# Nanobody substitutions against PTS sugar transporter subunit IIB

The target is PTS sugar transporter subunit IIB from Actinomycetota.

Target sequence: MKIIAVCGMGIGTSVLLKMNAEKVLETLGVSAEVQAADISKAKVDGPSADIILTTPELVYQLEKMPGKIVAIDHVFDLVEIREKLSAALS

Starting nanobody (both chains are numbered sequentially): DVQLVESGGGLVQAGGSLGLSCAASGTIFSGNFVGWYRQAPGKQREMVATSLSDDTIYYADSAKGRFTISRDNAKNTVYLQMNSLKPEDTAVYYCNYIEVFGDYTGREYWGQGTQVTVSS

Structure prediction before any mutation:
């Protein structure tokens, strides 16, 4: 399973989102490769991803991707990330 | 090994101010994630302010406009200036450090915490 984490605030925020997603996936017992990306790389690699984990302002630019688009409102909220990733994985 | 030492906690009246500091040894804060978290009794630990590897700064909504994170690279120290304090800011405040290596993270470190108590 491949997940791309992408945020419009910059690569530091994408790395943060990747890290928080990895923490959540560990608590769920799910094995996945999570990749941090900027929007340009997310558009190139997005067709190969099962999930695109992003923020609301980027959803429009990624909505055509074949994987599931998961928008996170608060990148530091592990409860939100857990709930939304669990739903996408079920 | 990495060590994080918080200081500056204490008792303060509502509306007051308090400055926290966190000094690091065994590492360098520049280019990594550094920040402040807090935990009130019976609640989960929550982010208060974080400075990311690219110097992007995030604040919790409850902290915006009242708290300021800053760094002193010469002292390898991160600060949290807390103004207009409220009783709901009462918590143990923890310094947090996360190693960043380009597009991935390494180990996460926590300080021992410093108590902040805001009386009404």
């Amino acid at each position: 399973m491949k997940i791309i984490a992408v945020c419009g605030m910059g690569i530091g925020t994408s790395v943060l989102l990747k890290m928080n997603a990895e923490k959540v996936l560990e608590t769920l017992g799910v094995s996945a490769e999570v990749q941090a990306a900027d929007i340009s790389k997310a558009k190139v690699d997005g067709p190969s991803a099962d999930i695109i984990l992003t923020t609301p302002e980027l959803v429009y630019q990624l909505e055509k991707m074949p994987g599931k688009i998961v928008a996170i409102d608060h990148v530091f909220d592990l409860v939100e990330i857990r709930e939304k990733l669990s739903a996408a994985l079920s | 090994d990495v060590q994080l030492v918080e200081s500056g906690g204490g008792l303060v009246q509502a509306g007051g101010s308090l400055g926290l500091s966190c000094a690091a040894s065994g590492t360098i804060f520049s280019g990594n994630f550094v920040g402040w978290y807090r935990q009130a009794p019976g609640k989960q630990r929550e982010m208060v302010a974080t400075s990311l590897s690219d110097d992007t700064i995030y604040y919790a909504d409850s902290a915006k406009g009242r708290f300021t994170i800053s760094r002193d690279n010469a002292k390898n120290t991160v600060y949290l200036q807390m103004n207009s304090l409220k009783p709901e800011d009462t918590a143990v405040y923890y310094c947090n450090y996360i190693e960043v290596f380009g597009d991935y993270t390494g180990r996460e470190y926590w300080g021992q915490g410093t108590q902040v108590t805001v009386s009404s």

All structures and outcomes here are computed predictions, not laboratory measurements.

## Trial 1: L52P

The L52P variant is predicted to interact far more weakly than the starting design. The binder's L52, in CDR2, lies against the target's helical residues G12, T13 and L16, whereas the proline variant cannot be placed reliably. Proline shortens the nonpolar side chain and constrains the backbone, and either change could disturb the fit.

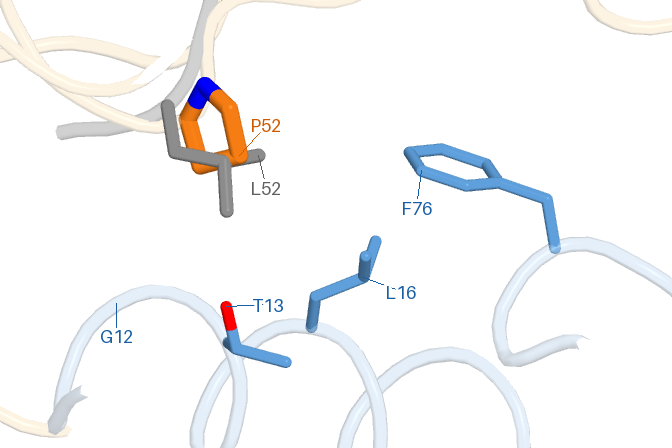
L52P overlaid on the earlier pose near G12, T13, L16 and F76, with the old side chain gray, the new one orange and target residues blue. In every panel, a dashed line is a polar contact in that particular model; the text counts only contacts that most of the models share.

## Trial 2: T56I

With T56I, predicted binding suffers badly. The binder's T56, also in CDR2, only grazes the target's M9 and T13, yet isoleucine leaves the binding mode uncertain. Such marginal contacts do not explain so large a loss.

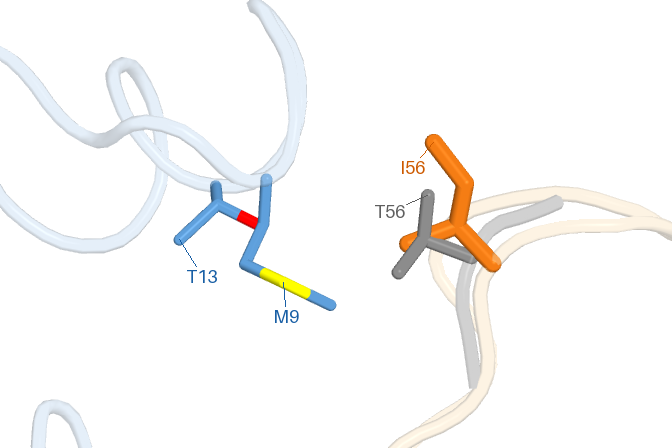
T56I overlaid on the earlier pose near target M9 and T13.

## Trial 3: V100I

Were the binder to take on V100I, the expected result would be improved binding. In CDR3, V100 has no consistent target contact, while the longer isoleucine reaches the target's G12 and V15. Glycine leaves the helix surface open, which probably suits the extra nonpolar carbon.

The pose also shifts. The binder's F33 trades target V15 for G12, T13 and F76, and its L52 lets go of G12 and T13. V100I is carried forward.

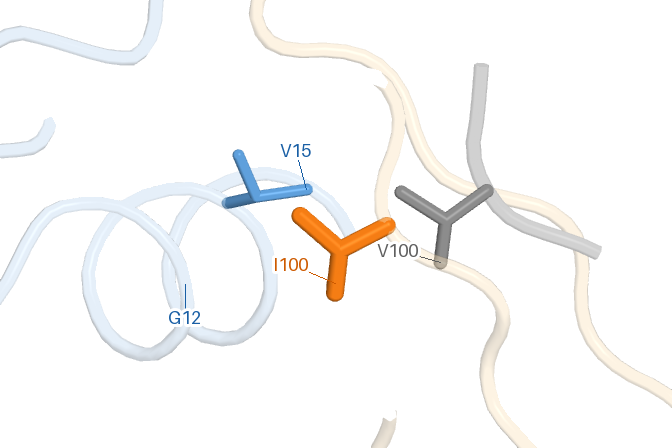
V100I beside target G12 and V15.

## Trial 4: R107K

Making R107K lowers predicted binding relative to the best design so far. R107, in CDR3, brushes the target's M19, and lysine makes no lasting contact. The positive charge is preserved, so arginine's shape may matter, though the contacts offer little explanation.

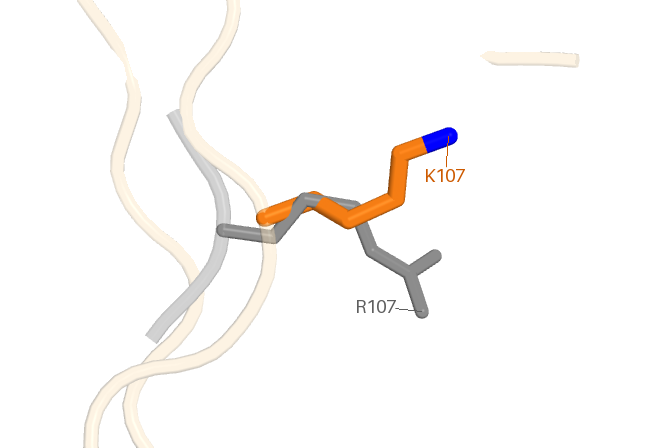
R107K with the old binder overlaid on the new pose and no target residue close enough to draw.

## Trial 5: Y58R/I98M

For Y58R/I98M, predicted binding moves sharply downward. The binder's Y58 (CDR2) rests on target F76 and its I98 (CDR3) on target M19, but the variant finds no dependable pose. Replacing an aromatic ring with a charged chain could be costly, as could exchanging a branched side chain for a flexible one. The effects cannot be separated.

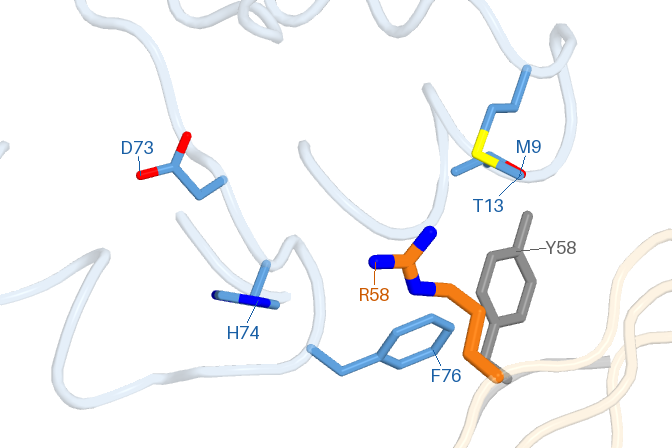
Y58R overlaid on the earlier pose near target M9, T13, D73, H74 and F76.

## Trial 6: F33M

The F33M variant loses much of the modelled strength of the best design so far. The binder's F33, in CDR1, spans the target's G12, T13 and L16 in the helix and F76 in a loop. With methionine, no convincing complex emerges, which suggests that nonpolar character alone cannot replace the flat, rigid ring.

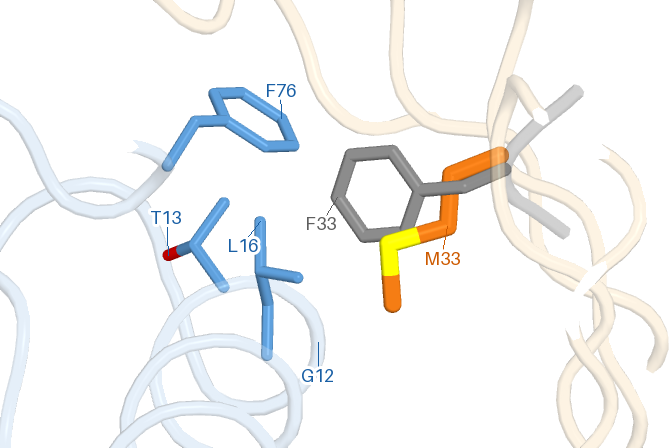
F33M beside target G12, T13, L16 and F76.

## Trial 7: I100F/R107W

With I100F/R107W, computed binding declines. The binder's F100 meets the same target residues as isoleucine, G12 and V15, while W107 loses arginine's faint contact with target M19. The added bulk reaches nothing new, but either substitution could be responsible.

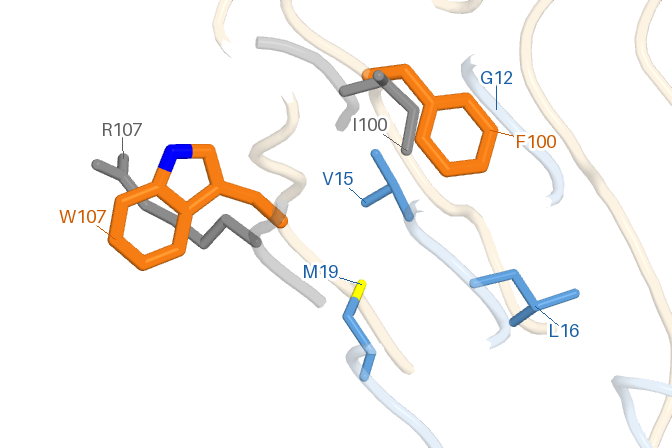
I100F/R107W near target G12, V15, L16 and M19.

## Trial 8: F33T

Adopting F33T would bring a large predicted loss of binding. The binder takes a different pose, in which threonine keeps target L16 but gives up G12, T13 and F76. Together with F33M, this points to a need for a broad ring bridging the target's helix and loop.

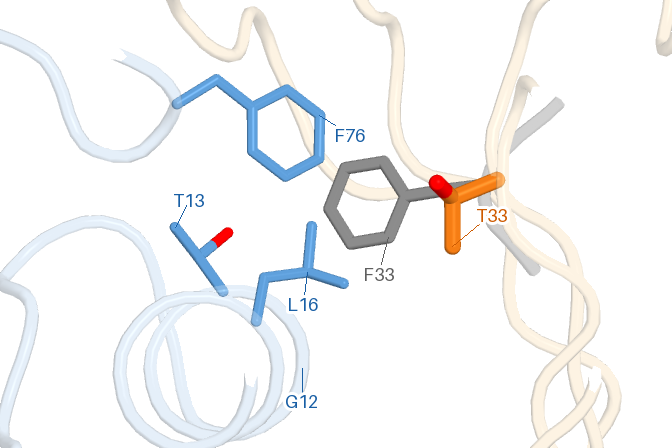
F33T beside target G12, T13, L16 and F76.

## Trial 9: I98F

If I98F is made, predicted binding goes down. The binder's I98 contacts target M19, and phenylalanine adds V15 and L16, but the binder's F33 loses target F76. The larger side chain may nudge the binder out of position, gaining local contact at the expense of a more useful one.

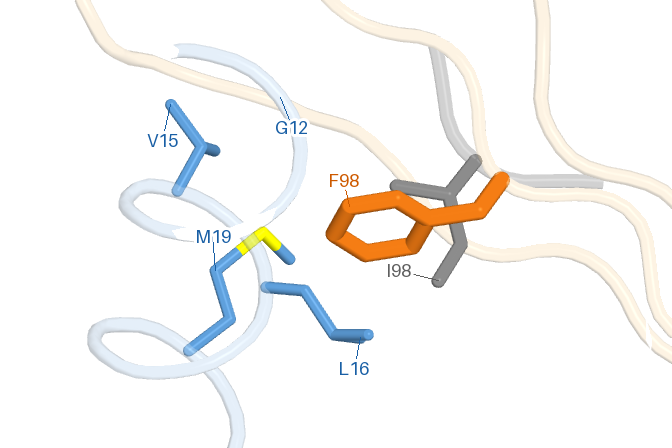
I98F near target G12, V15, L16 and M19.

## Trial 10: I100P/G106D

For I100P/G106D, the predicted direction is steeply downward. Beforehand, the binder's I100 covers target G12 and V15, and its G106 skims V15 and M19. Afterward, the pose is unresolved. Proline may distort CDR3, or aspartate may put a charge against nonpolar surface, and the trial does not distinguish them.

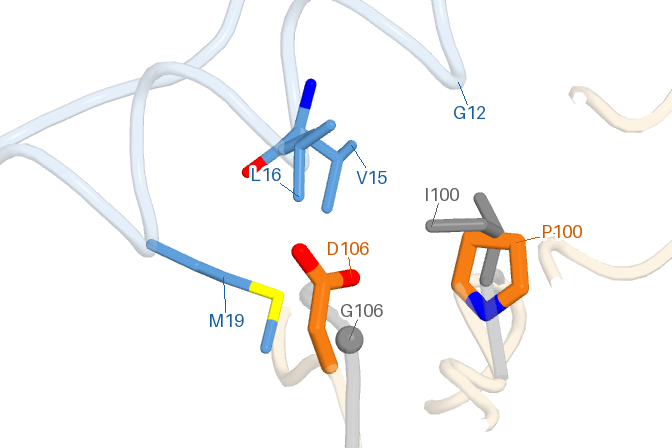
I100P/G106D overlaid on the earlier pose near target G12, V15, L16 and M19.

## Trial 11: Y104M/E108W

The Y104M/E108W variant is modelled as weaker than the best design so far. In CDR3, M104 retains tyrosine's contacts with target I11, A36 and A37. W108 leans on target M19 but forfeits glutamate's salt bridge to target K23. The lost charge pair is a plausible cause, although the ring at 104 disappears at the same time.

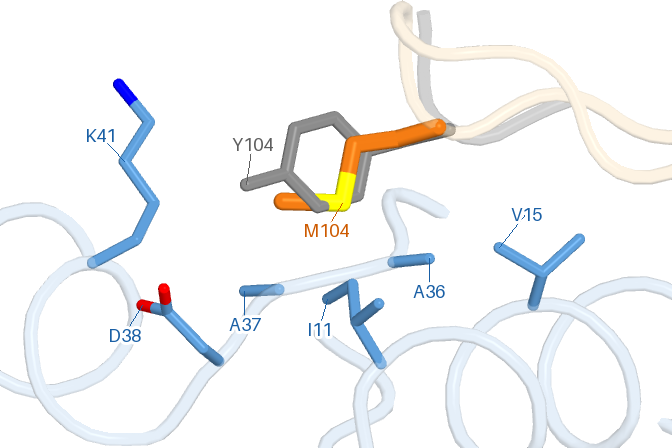
Y104M near target I11, V15, A36, A37, D38 and K41.

## Trial 12: T50M/I100H

With T50M/I100H, predicted binding suffers heavily. The binder's T50 (CDR2) sits against target F76 and its I100 against G12 and V15, but the variant has no trustworthy placement. Methionine could crowd F76, and polar histidine could be a poor match for V15. Neither is tested alone.

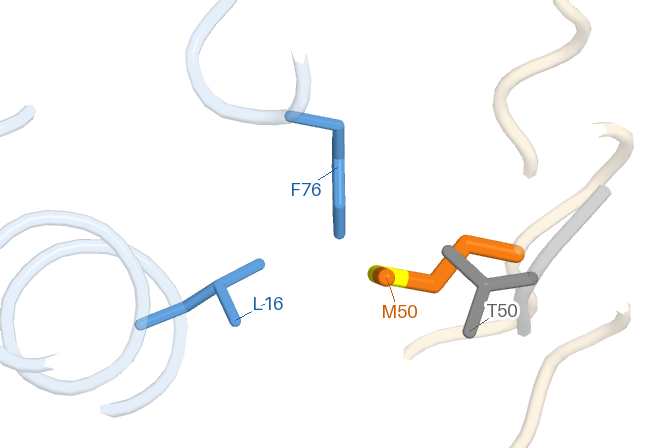
T50M overlaid on the earlier pose near target L16 and F76.

## Trial 13: Y104W

Introducing Y104W would be expected to improve binding. Tryptophan keeps tyrosine's contacts with target I11, A36 and A37 and extends to S14, V15 and D38. Its larger ring system appears to cover more of the surface between the helix and the neighboring strand and loop. Y104W joins V100I in the best design so far.

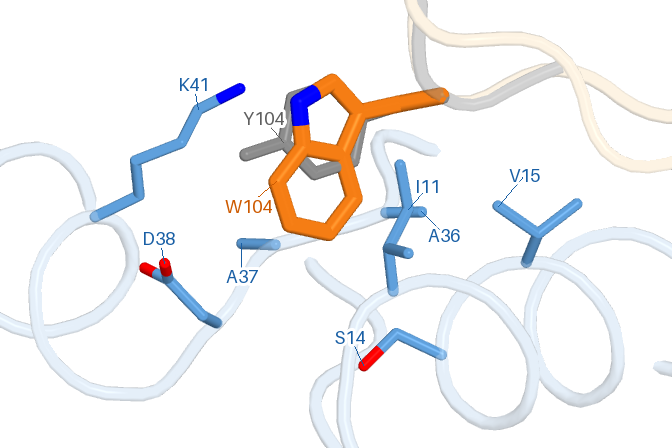
Y104W among target I11, S14, V15, A36, A37, D38 and K41.

## Trial 14: T50S

Making T50S sends predicted binding far down. At binder position 50, serine still touches target F76, as threonine does, so the contacts do not account for the drop. Threonine's methyl group may tighten the fit against that ring or support the surrounding binder residues.

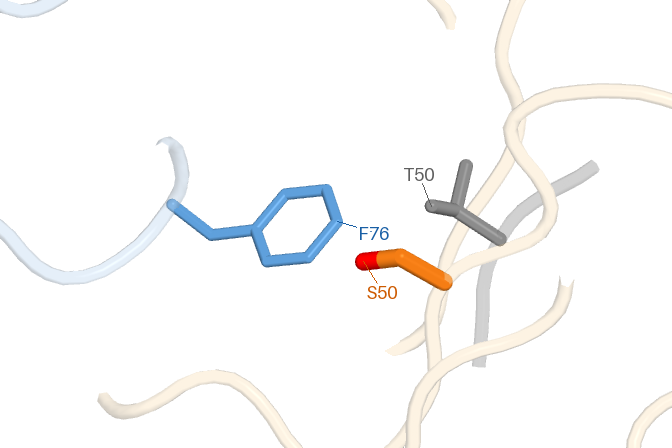
T50S beside target F76.

## Trial 15: G102Y/T105E

For G102Y/T105E, computed binding moves downward. In CDR3, Y102 stays as peripheral to target I11 as glycine is, while E105 exchanges threonine's slight contact with target V15 for a salt bridge to K18. The loss is not evident from these contacts. An exposed charge pair may contribute little, and removing glycine may strain the loop.

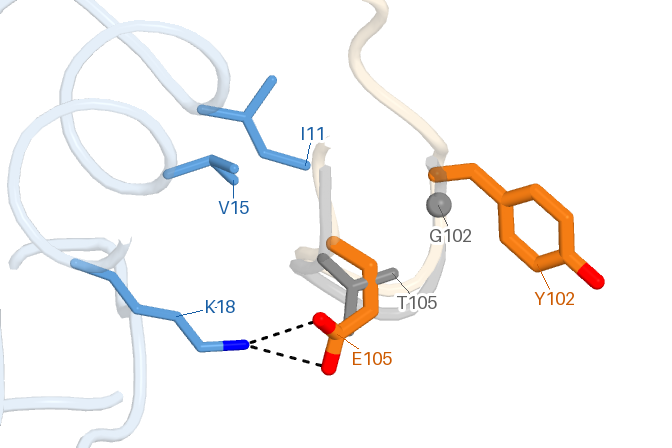
G102Y/T105E near target I11, V15 and K18.

## Trial 16: Y58W/G106Y

The Y58W/G106Y variant gains predicted strength over the best design so far. The binder's W58 keeps target F76 and adds T13. Where G106 merely skims the helix, Y106 lies along target V15, K18 and M19 and hydrogen-bonds to E22.

Tyrosine seems well suited here, offering a ring to the nonpolar surface and a hydroxyl to the acidic residue. Neither substitution can be credited alone, and both are kept.

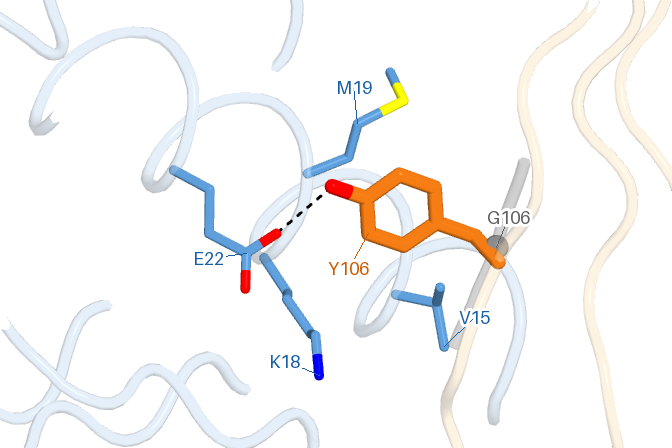
G106Y beside target V15, K18, M19 and E22.

## Trial 17: T50S

When T50S is applied to this updated binder, predicted binding again suffers, though less severely. Serine, like threonine, contacts target F76. A loss in both backgrounds supports the inference that the methyl group matters, and T50 stays.

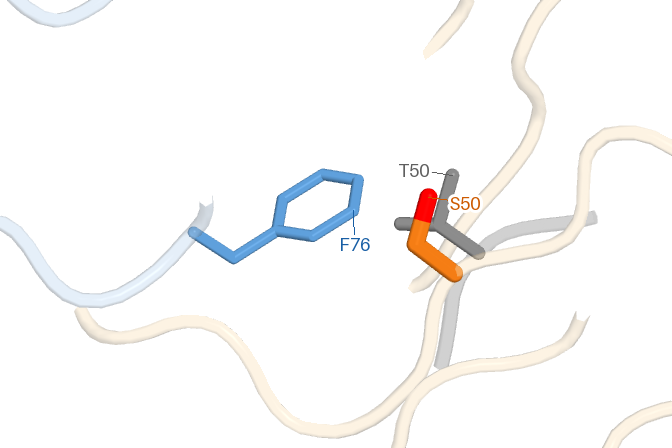
T50S beside target F76.

## The final design and what the target favors

The best design overall carries Y58W/V100I/Y104W/G106Y. It has a confidently modelled interface and is predicted to bind far better than the starting nanobody.

Final sequence: DVQLVESGGGLVQAGGSLGLSCAASGTIFSGNFVGWYRQAPGKQREMVATSLSDDTIWYADSAKGRFTISRDNAKNTVYLQMNSLKPEDTAVYYCNYIEIFGDWTYREYWGQGTQVTVSS

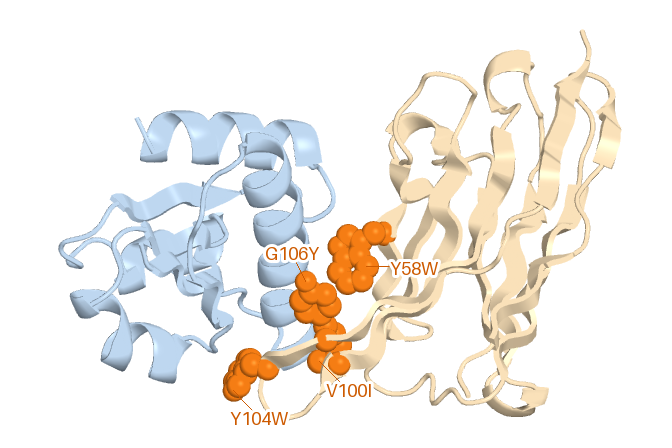
The final complex, with the target pale blue, the binder pale orange and side chains that differ from the start as orange spheres.

The predictions favor close, largely nonpolar coverage of the target's helix from I11 to K23 and of its loop residue F76. On the binder, F33 supplies the ring that bridges the two, while framework M47, T50 and aromatic W58 also surround F76. Isoleucines at binder positions 98 and 100 suit target M19 and G12/V15, respectively.

In CDR3, the predictions favor a broad tryptophan at 104, reaching from target I11 and V15 to A36, A37 and D38. The binder's Y106 and E108 combine contact with target M19 with polar links to E22 and K23, though neither is tested in isolation.

The predictions disfavor removing the ring at binder position 33, trimming T50 to serine, enlarging I98 to phenylalanine and placing proline at 52. T56 and R107 are best retained despite their marginal contacts. Extra contacts or a new salt bridge do not guarantee better predicted binding, and added bulk appears most useful where it reaches new target surface while preserving the contacts around F33 and target F76.